Design review of a minibinder against a Spirochaetales Holliday junction resolvase-related protein

The target was a Holliday junction resolvase-related domain-containing protein from Spirochaetales, possibly a single domain of it, and the binder was a 71-residue helical miniprotein.

Target sequence: MKIGALLSAARTGRRMKQERAEAVRRSRAVLGGQMAEKISPWLPDFPADPTEVHFLGSPVDFIAFSGAASGCVSEVLFIEVKTGASRLSPVEESLQKAVEQGRVRYTVYRPPL

Starting binder: QRYSYPRLSPEEAEAAFRRIHERLEAREAAGRLSEAEERAFLLEQGREELGIESDDDSFYQLLAEAVQAVQ

This is the structural model for those sequences.
């Protein structure tokens, strides 16, 4: 067995593995925004329990009702997931401002039936 | 009863949802699923892979969105 051929094959295999790993990372970066958004309820430090989270999609990614699973809502959360350099859209910013300024109402609508 | 659910690393979560997606595809290849059958299948897979159980329709939608988002 030639030692030079063995070392060359090992270097070639390692380079191929590195190139594949980089390709996977690039593919994840291109697709990561929607995936990161949708799996976020199961990730560390997500501020709500998945059983109390609702996917909304627009104008905010999620709404959560802390305590709802136990029958007592203690907090309502509007949760936007941002990855990388993504920024809030104008509508998302306007929602954030409305919530932060306390411009939130609860109401009961009874349709005329 | 509310359950505390373990949180996953991003890699673990991605892998779990990919396994669920692949099993759903394999099940669909064996025959068309009704909406009720797909719901039951996904909830069982979520329980097995994620340790999460809920009868809430919003939970099913959350789970389904995550499964669709991978691959």
């Amino acid at each position: 067995m030639k030692i030079g051929a063995l070392l060359s094959a090992a270097r070639t295999g390692r380079r191929m593995k590195q190139e594949r790993a980089e390709a996977v990372r690039r593919s994840r970066a291109v697709l990561g925004g929607q995936m990161a958004e949708k799996i976020s309820p199961w990730l560390p430090d997500f501020p709500a329990d998945p059983t109390e989270v609702h996917f909304l999609g627009s104008p905010v990614d999620f709404i959560a009702f802390s305590g709802a699973a136990s029958g007592c809502v203690s907090e309502v959360l509007f949760i936007e997931v941002k990855t990388g350099a993504s920024r809030l859209s104008p509508v998302e910013e306007s929602l954030q401002k409305a919530v932060e300024q306390g411009r939130v109402r609860y109401t009961v609508y009874r349709p005329p039936l | 009863q509310r359950y505390s659910y373990p949180r996953l690393s991003p890699e673990e979560a991605e892998a779990a949802f990919r396994r669920i997606h692949e099993r759903l595809e394999a099940r669909e290849a064996a025959g068309r699923l009704s909406e009720a059958e797909e719901r039951a299948f996904l909830l069982e897979q979520g329980r097995e892979e994620l340790g999460i159980e809920s009868d809430d329709d919003s939970f099913y939608q959350l789970l389904a969105e995550a499964v669709q988002a991978v691959q």

All structures and changes in binding described here came from computation, not experiment.

The starting design lay across a target helix bearing Met35, Lys38, Ile39, Pro41 and Trp42, the following loop, and nearby strands. From the binder's third helix, Leu62 packed against target Pro41, Trp42, Pro50, Val53 and Phe62, while Glu65 formed a salt bridge with target Lys38. Binder Phe17, Leu50 and Ala66 also met target Trp42, and binder Arg7 hydrogen-bonded to the target loop's backbone. Every mutation below was in the binder, and each mutant was compared with the parent, the best design up to that point.

1. Leu8Tyr, Ser54Ala and Leu62Ile were together predicted to diminish binding. In the binder's loops, Tyr8 kept the backbone hydrogen bond to target Trp42, while Ala54 only grazed target Thr51. The pose shifted, and Ile62 reached target Phe55 but lost Pro41, Val53 and Phe62. Isoleucine branches closer to the backbone than leucine and may have fitted this hydrophobic patch less well.

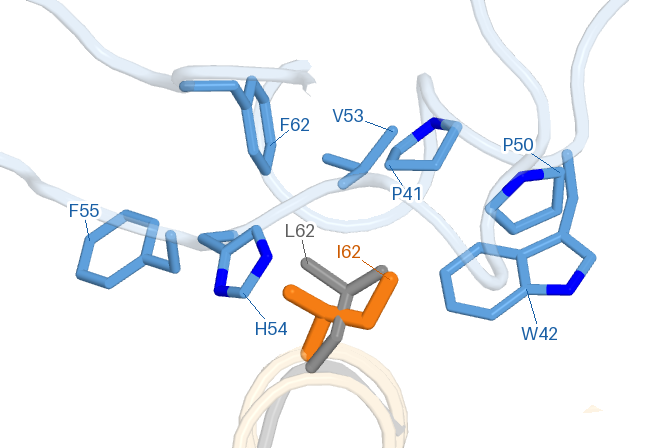
Leu62Ile near target Pro41, Trp42, Pro50 and Phe55, with the old binder laid onto the new pose, the old side chain gray, the new one orange and target residues blue. These views use one predicted model apiece and draw its polar contacts as dashes; only those that persist from model to model count as bonds in the text.

2. Glu14Arg, Glu65Gln and Ala66Phe were predicted to be strongly deleterious, and no reliable pose emerged. The glutamates had formed salt bridges with target Arg28 and Lys38, respectively. Arg14, in the first helix, could have repelled target Arg28, and Phe66 may have been too bulky where alanine had sat against target Trp42.

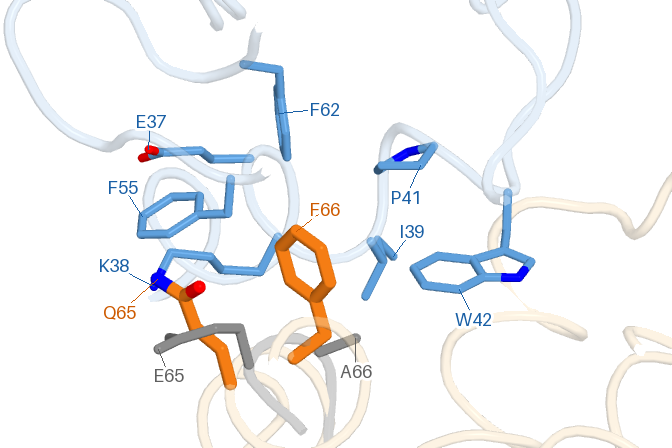
Ala66Phe and Glu65Gln laid onto the parent's pose, near target Lys38, Ile39 and Trp42.

3. Combining Ser58Ala, Phe59Ser and Glu65Ala in the third helix was predicted to diminish binding sharply. The mutant could not be placed with confidence. It lacked the hydroxyl beside target His54, the ring that had covered target Pro50 and Thr51, and the charge that had paired with target Lys38. Any of these losses could have contributed.

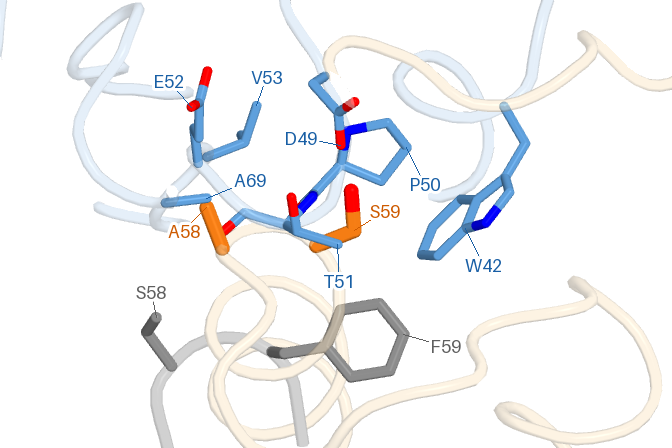
Phe59Ser and Ser58Ala laid onto the parent's pose, near target Pro50, Thr51 and Val53.

4. With Phe59Leu and Ala66Asn, predicted binding fell steeply, leaving no dependable pose. Leucine was hydrophobic but offered no flat ring to target Pro50 and Thr51. Asn66 brought a larger, polar group toward target Trp42, where its hydrogen-bonding needs may have gone unmet.

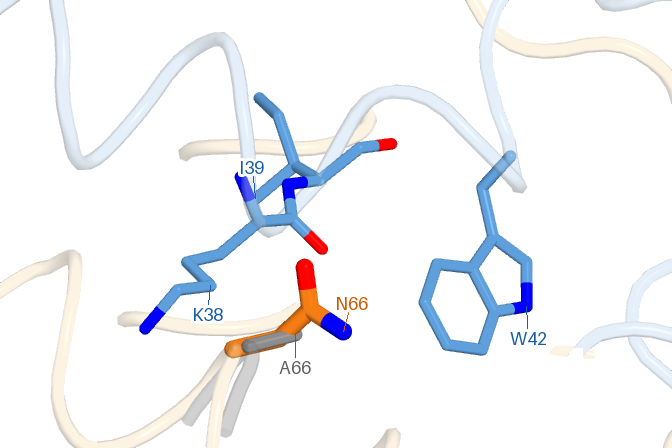
Ala66Asn laid onto the parent's pose, near target Lys38, Ile39 and Trp42.

5. Phe17Ile, Leu62Met and Glu65Trp were predicted to be highly deleterious, and the binder's placement became uncertain. Phe17, in the first helix, had packed on target Ile39 and Trp42, and isoleucine would have covered less. Met62 changed the shape of a central hydrophobic contact, while Trp65 put a bulky ring in place of the partner for target Lys38.

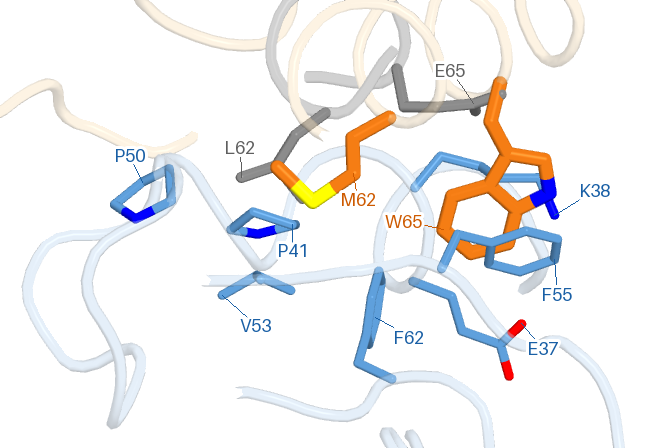
Leu62Met and Glu65Trp near target Lys38, Pro41, Val53 and Phe62.

6. Glu53Leu, Ser58Asn and Phe59Tyr were predicted to boost binding, and this mutant became the parent. Asn58 hydrogen-bonded to target His54 and the backbone of target Val53, where serine had only packed on His54. Tyr59 added target Trp42 to the old contacts with Pro50 and Thr51, while Leu53, in a loop, made no lasting contact. As the pose shifted, binder Leu63 gained target Trp42 and binder Ala66 gained target Ile39, although binder Arg7 lost some backbone hydrogen bonds. The new contacts at 58 and 59 plausibly outweighed that loss.

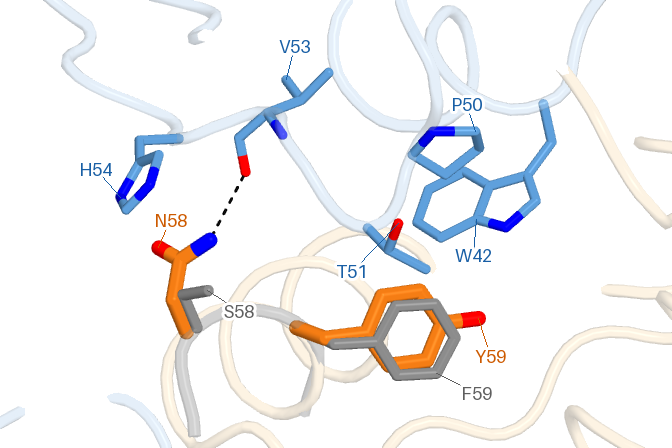
Phe59Tyr and Ser58Asn near target Trp42, Pro50, Val53 and His54, with the old binder laid onto the new pose.

7. The mutant carrying Arg2His, Leu62Ile and Glu65Asp was predicted to bind less well. In an altered pose, Ile62 kept target Trp42 but traded Pro41, Pro50, Val53 and Phe62 for His54 and Phe55. Asp65 retained the charge yet lost the salt bridge to target Lys38, probably for lack of reach. Arg2, near the binder's N-terminus, had only brushed target Asp49, and histidine made no steady contact.

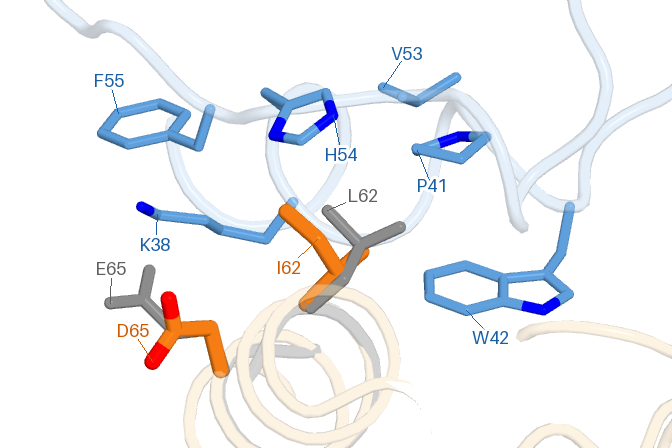
Leu62Ile and Glu65Asp near target Lys38, Trp42, His54 and Phe55, with the old binder laid onto the new pose.

8. Tyr3Leu, Ala66Ser and Gln71Leu were predicted to be severely deleterious, with no trustworthy pose. Tyr3 and Gln71, at the binder's ends, had made little or no contact, whereas Ala66 had packed on target Ile39 and Trp42. This suggested that even a small hydroxyl was unwelcome in that nonpolar spot, although the mutation was not tested alone.

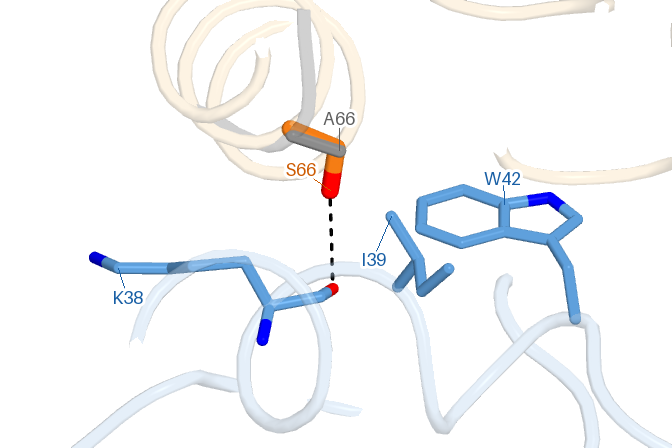
Ala66Ser near target Lys38, Ile39 and Trp42.

9. Glu25Tyr, Leu62Val and Glu65Gln were predicted to diminish binding. Position 25, in the first helix, stayed out of the interface. The shorter Val62 retained only target Trp42, a likely cause of the decline, and Gln65 packed on target Phe55 instead of pairing with Lys38. The shifted pose gave binder Tyr3 a hydrogen bond to the backbone of target Asp45, apparently too little to compensate.

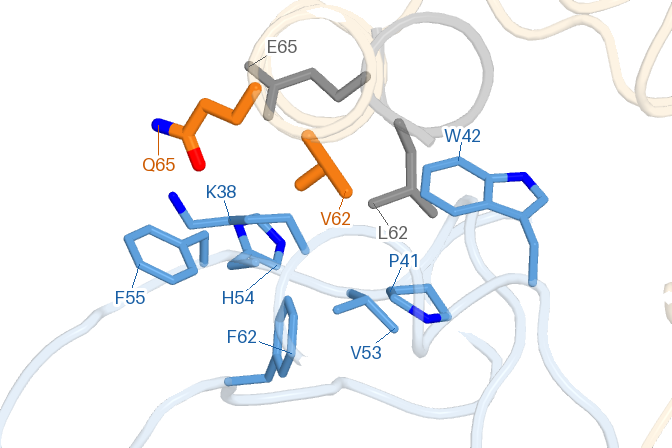
Leu62Val and Glu65Gln near target Lys38, Trp42, Phe55 and Phe62.

10. A large loss of binding was predicted for Leu50Ala with Ala64Ser, which yielded no confident placement. Binder Leu50, in the second helix, had helped enclose target Trp42, and alanine was probably too short to do so. Position 64 had no regular target contact, though serine there might have weakened the third helix.

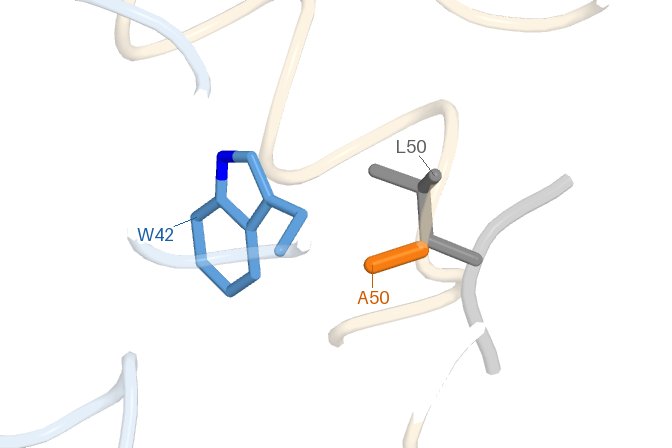
Leu50Ala beside target Trp42.

11. Asn58Glu, Leu63Met and Glu65Phe were predicted to be markedly deleterious. Glu58 kept the hydrogen bond to target His54 but lost the one to the Val53 backbone, perhaps because a carboxylate cannot donate as an amide does. Met63 still met target Trp42, and Phe65 replaced the salt bridge with packing on target Lys38 and Phe55. The pose moved, and binder Ala66 lost target Ile39.

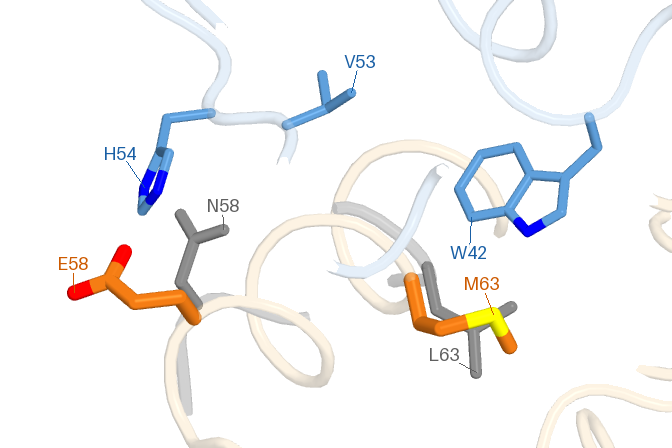
Asn58Glu and Leu63Met near target Trp42, Val53 and His54.

12. Ala13Ile, Leu42Ala and Tyr59Phe were predicted to weaken binding. Ile13, in the first helix, gained packing on target Ile39, Trp42 and Leu43, and Phe59 kept tyrosine's packing partners. However, the pose shifted, separating binder Tyr5 from target Pro50 and binder Ala66 from target Trp42. Binder Leu42, in the second helix, had no steady target contact but may have supported the fold. The contacts did not single out a cause.

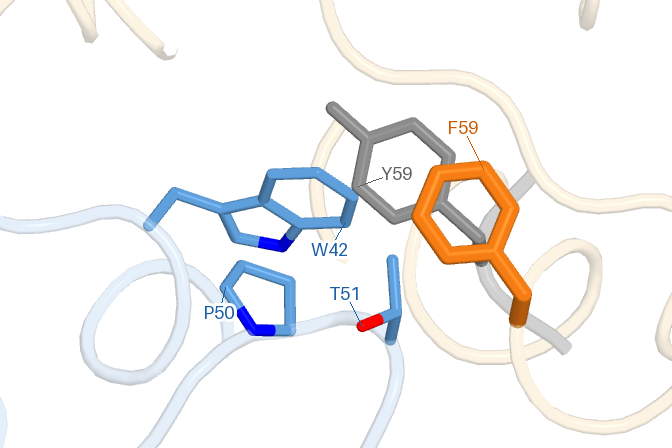
Tyr59Phe near target Trp42, Pro50 and Thr51.

13. Ile52Val, Glu65Gln and Gln68Glu were predicted to be beneficial and were carried forward in a new parent. The pose changed, and Val52, in a loop, gave up packing on target Pro50 and only skimmed Trp42 and Thr51. Gln65 lost the salt bridge, lightly touching target Lys38 and Phe55, and Glu68, in the third helix, made no stable contact. These contacts did not explain the gain, but the salt bridge was evidently dispensable here.

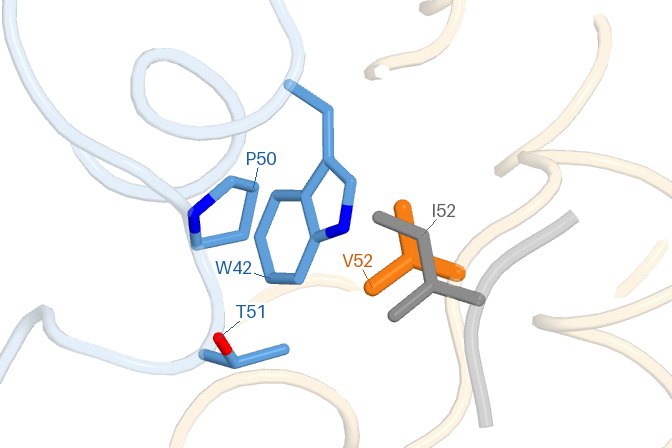
Ile52Val near target Trp42, Pro50 and Thr51.

14. Tyr5Lys with Glu14Ile was predicted to boost binding, and the pair was kept as the next parent. Lys5, in the N-terminal loop, lost tyrosine's contact with target Pro50. Glu14 had by then only packed on target Met35, without its original salt bridge, and Ile14 reached both Met35 and Ile39. Replacing a charge with a hydrophobic group beside these nonpolar residues was the likelier source of the gain.

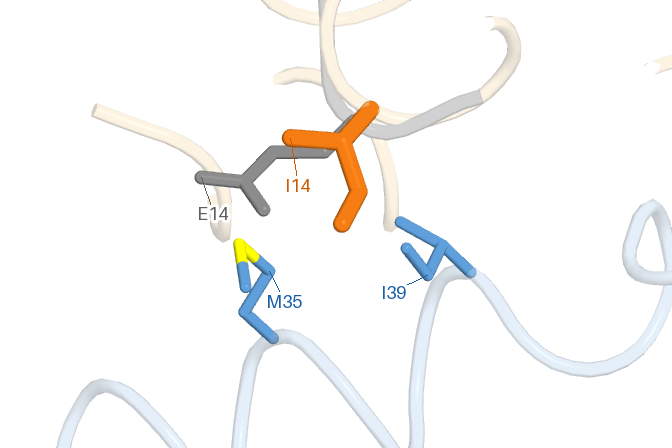
Glu14Ile near target Met35 and Ile39.

15. Leu53Ile, Tyr59Trp and Leu62Ile were predicted to diminish binding greatly, and no reliable pose was found. In this parent, Tyr59 both packed on and hydrogen-bonded to target Trp42, an arrangement the larger tryptophan may not have matched. Ile62 had already accompanied poorer packing in earlier mutants, while Leu53 had scarcely touched target Thr51.

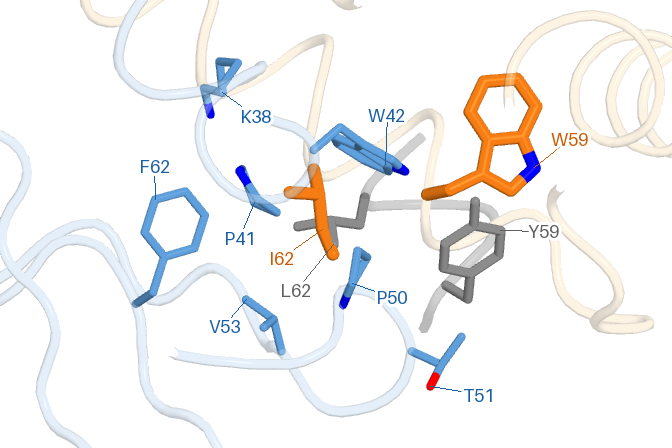
Leu62Ile and Tyr59Trp laid onto the parent's pose, near target Pro41, Trp42, Pro50 and Val53.

16. For Leu53Met, Leu63Pro and Ala66Thr, the prediction was strongly deleterious, without a dependable pose. Proline probably distorted the third helix as well as removing leucine's contact with target Trp42. Thr66 added a branched, polar group where alanine had nestled among target Lys38, Ile39 and Trp42. Position 53 had been peripheral.

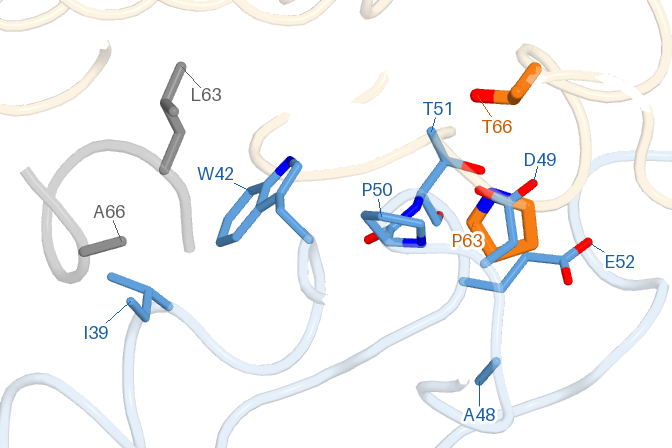
Ala66Thr and Leu63Pro laid onto the parent's pose, near target Ile39, Trp42 and Pro50.

17. Arg7Ser, Leu63Ile and Ala69Gly were predicted to cut binding substantially. Ser7 lost the hydrogen bond to the target Leu43 backbone and the packing on Pro44. Ile63 still met target Trp42, but Gly69, late in the third helix, barely reached target Met35 and Lys38. In the shifted pose, binder Pro10 and Ala66 lost target Pro44 and Lys38, respectively, although binder Leu62 gained target Pro50 and binder Gln65 gained target Phe55. Both edges of the interface seemed to have loosened.

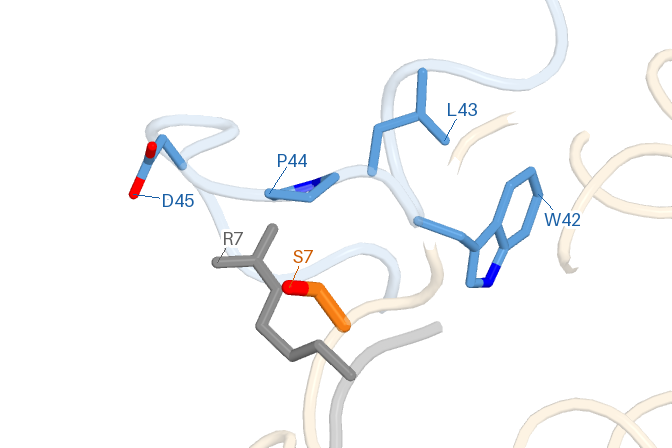
Arg7Ser near target Trp42, Leu43 and Pro44, with the old binder laid onto the new pose.

18. Leu53Lys with Gln65Asn was predicted to be neutral, and the parent was retained. Lys53 grazed target Thr51 as leucine had. The shorter Asn65 lost the hydrogen bond that Gln65 made to target Lys38 in this parent, and binder Ser54 came away from target Thr51. Neither contact appeared essential.

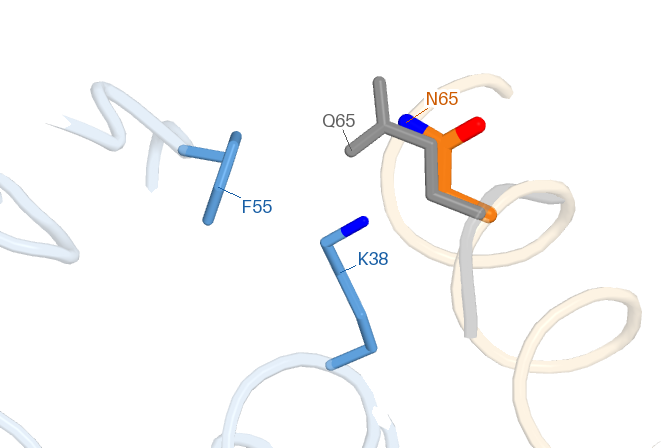
Gln65Asn near target Lys38 and Phe55.

19. Asp56His, Tyr59Trp and Ala66Arg were predicted to be very deleterious, and the mutant had no credible pose. Asp56 had lain at the fringe of the site, by target Thr51. Trp59 again replaced the tyrosine that hydrogen-bonded to target Trp42, and Arg66 put a long, positive side chain into a snug space beside target Lys38, probably causing crowding and repulsion.

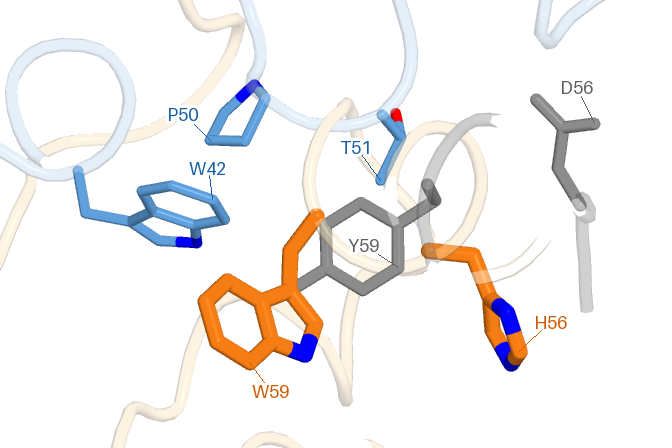
Tyr59Trp and Asp56His laid onto the parent's pose, near target Trp42, Pro50 and Thr51.

The best design was mutant 14, which carried Tyr5Lys, Glu14Ile, Ile52Val, Glu53Leu, Ser58Asn, Phe59Tyr, Glu65Gln and Gln68Glu. It was predicted to bind far better than the start, with a confidently modelled interface.

Final binder: QRYSKPRLSPEEAIAAFRRIHERLEAREAAGRLSEAEERAFLLEQGREELGVLSDDDNYYQLLAQAVEAVQ

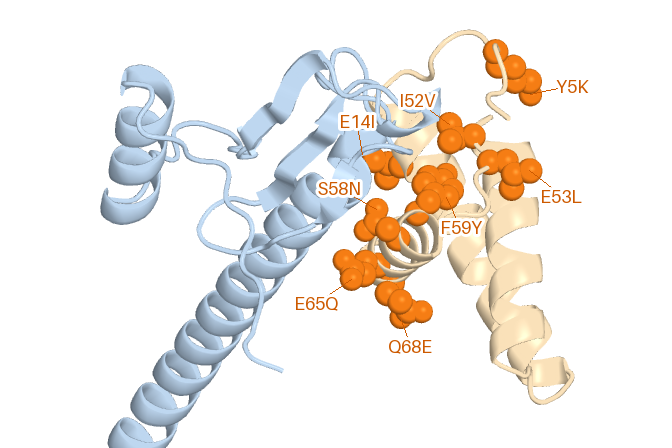
The final complex, with the target pale blue, the binder pale orange and side chains that differ from the start as orange spheres.

The predictions favored a binder that surrounded target Trp42 with hydrophobic side chains, here Phe17, Leu50, Tyr59, Leu62, Leu63 and Ala66. Since mutations always came in groups, individual preferences remained inferences. The most consistent were leucine at binder position 62, reaching target Pro41, Val53 and Phe62, and alanine at 66, where every larger or more polar replacement accompanied the loss of a confident pose. Tyrosine suited position 59, combining a ring over target Pro50 and Thr51 with a hydrogen bond to Trp42.

Around that core, the predictions favored asparagine at binder position 58 for target Val53 and His54, a hydrophobic residue at 14 for target Met35 and Ile39, and arginine at 7 against the target loop. Position 53 tolerated leucine or lysine, and a neutral amide sufficed at 65 beside target Lys38. The changes to avoid were isoleucine, valine or methionine at 62, added bulk or polarity at 66, tryptophan or a non-aromatic residue at 59, trimming binder Leu50 or Arg7, and proline or glycine in the third helix.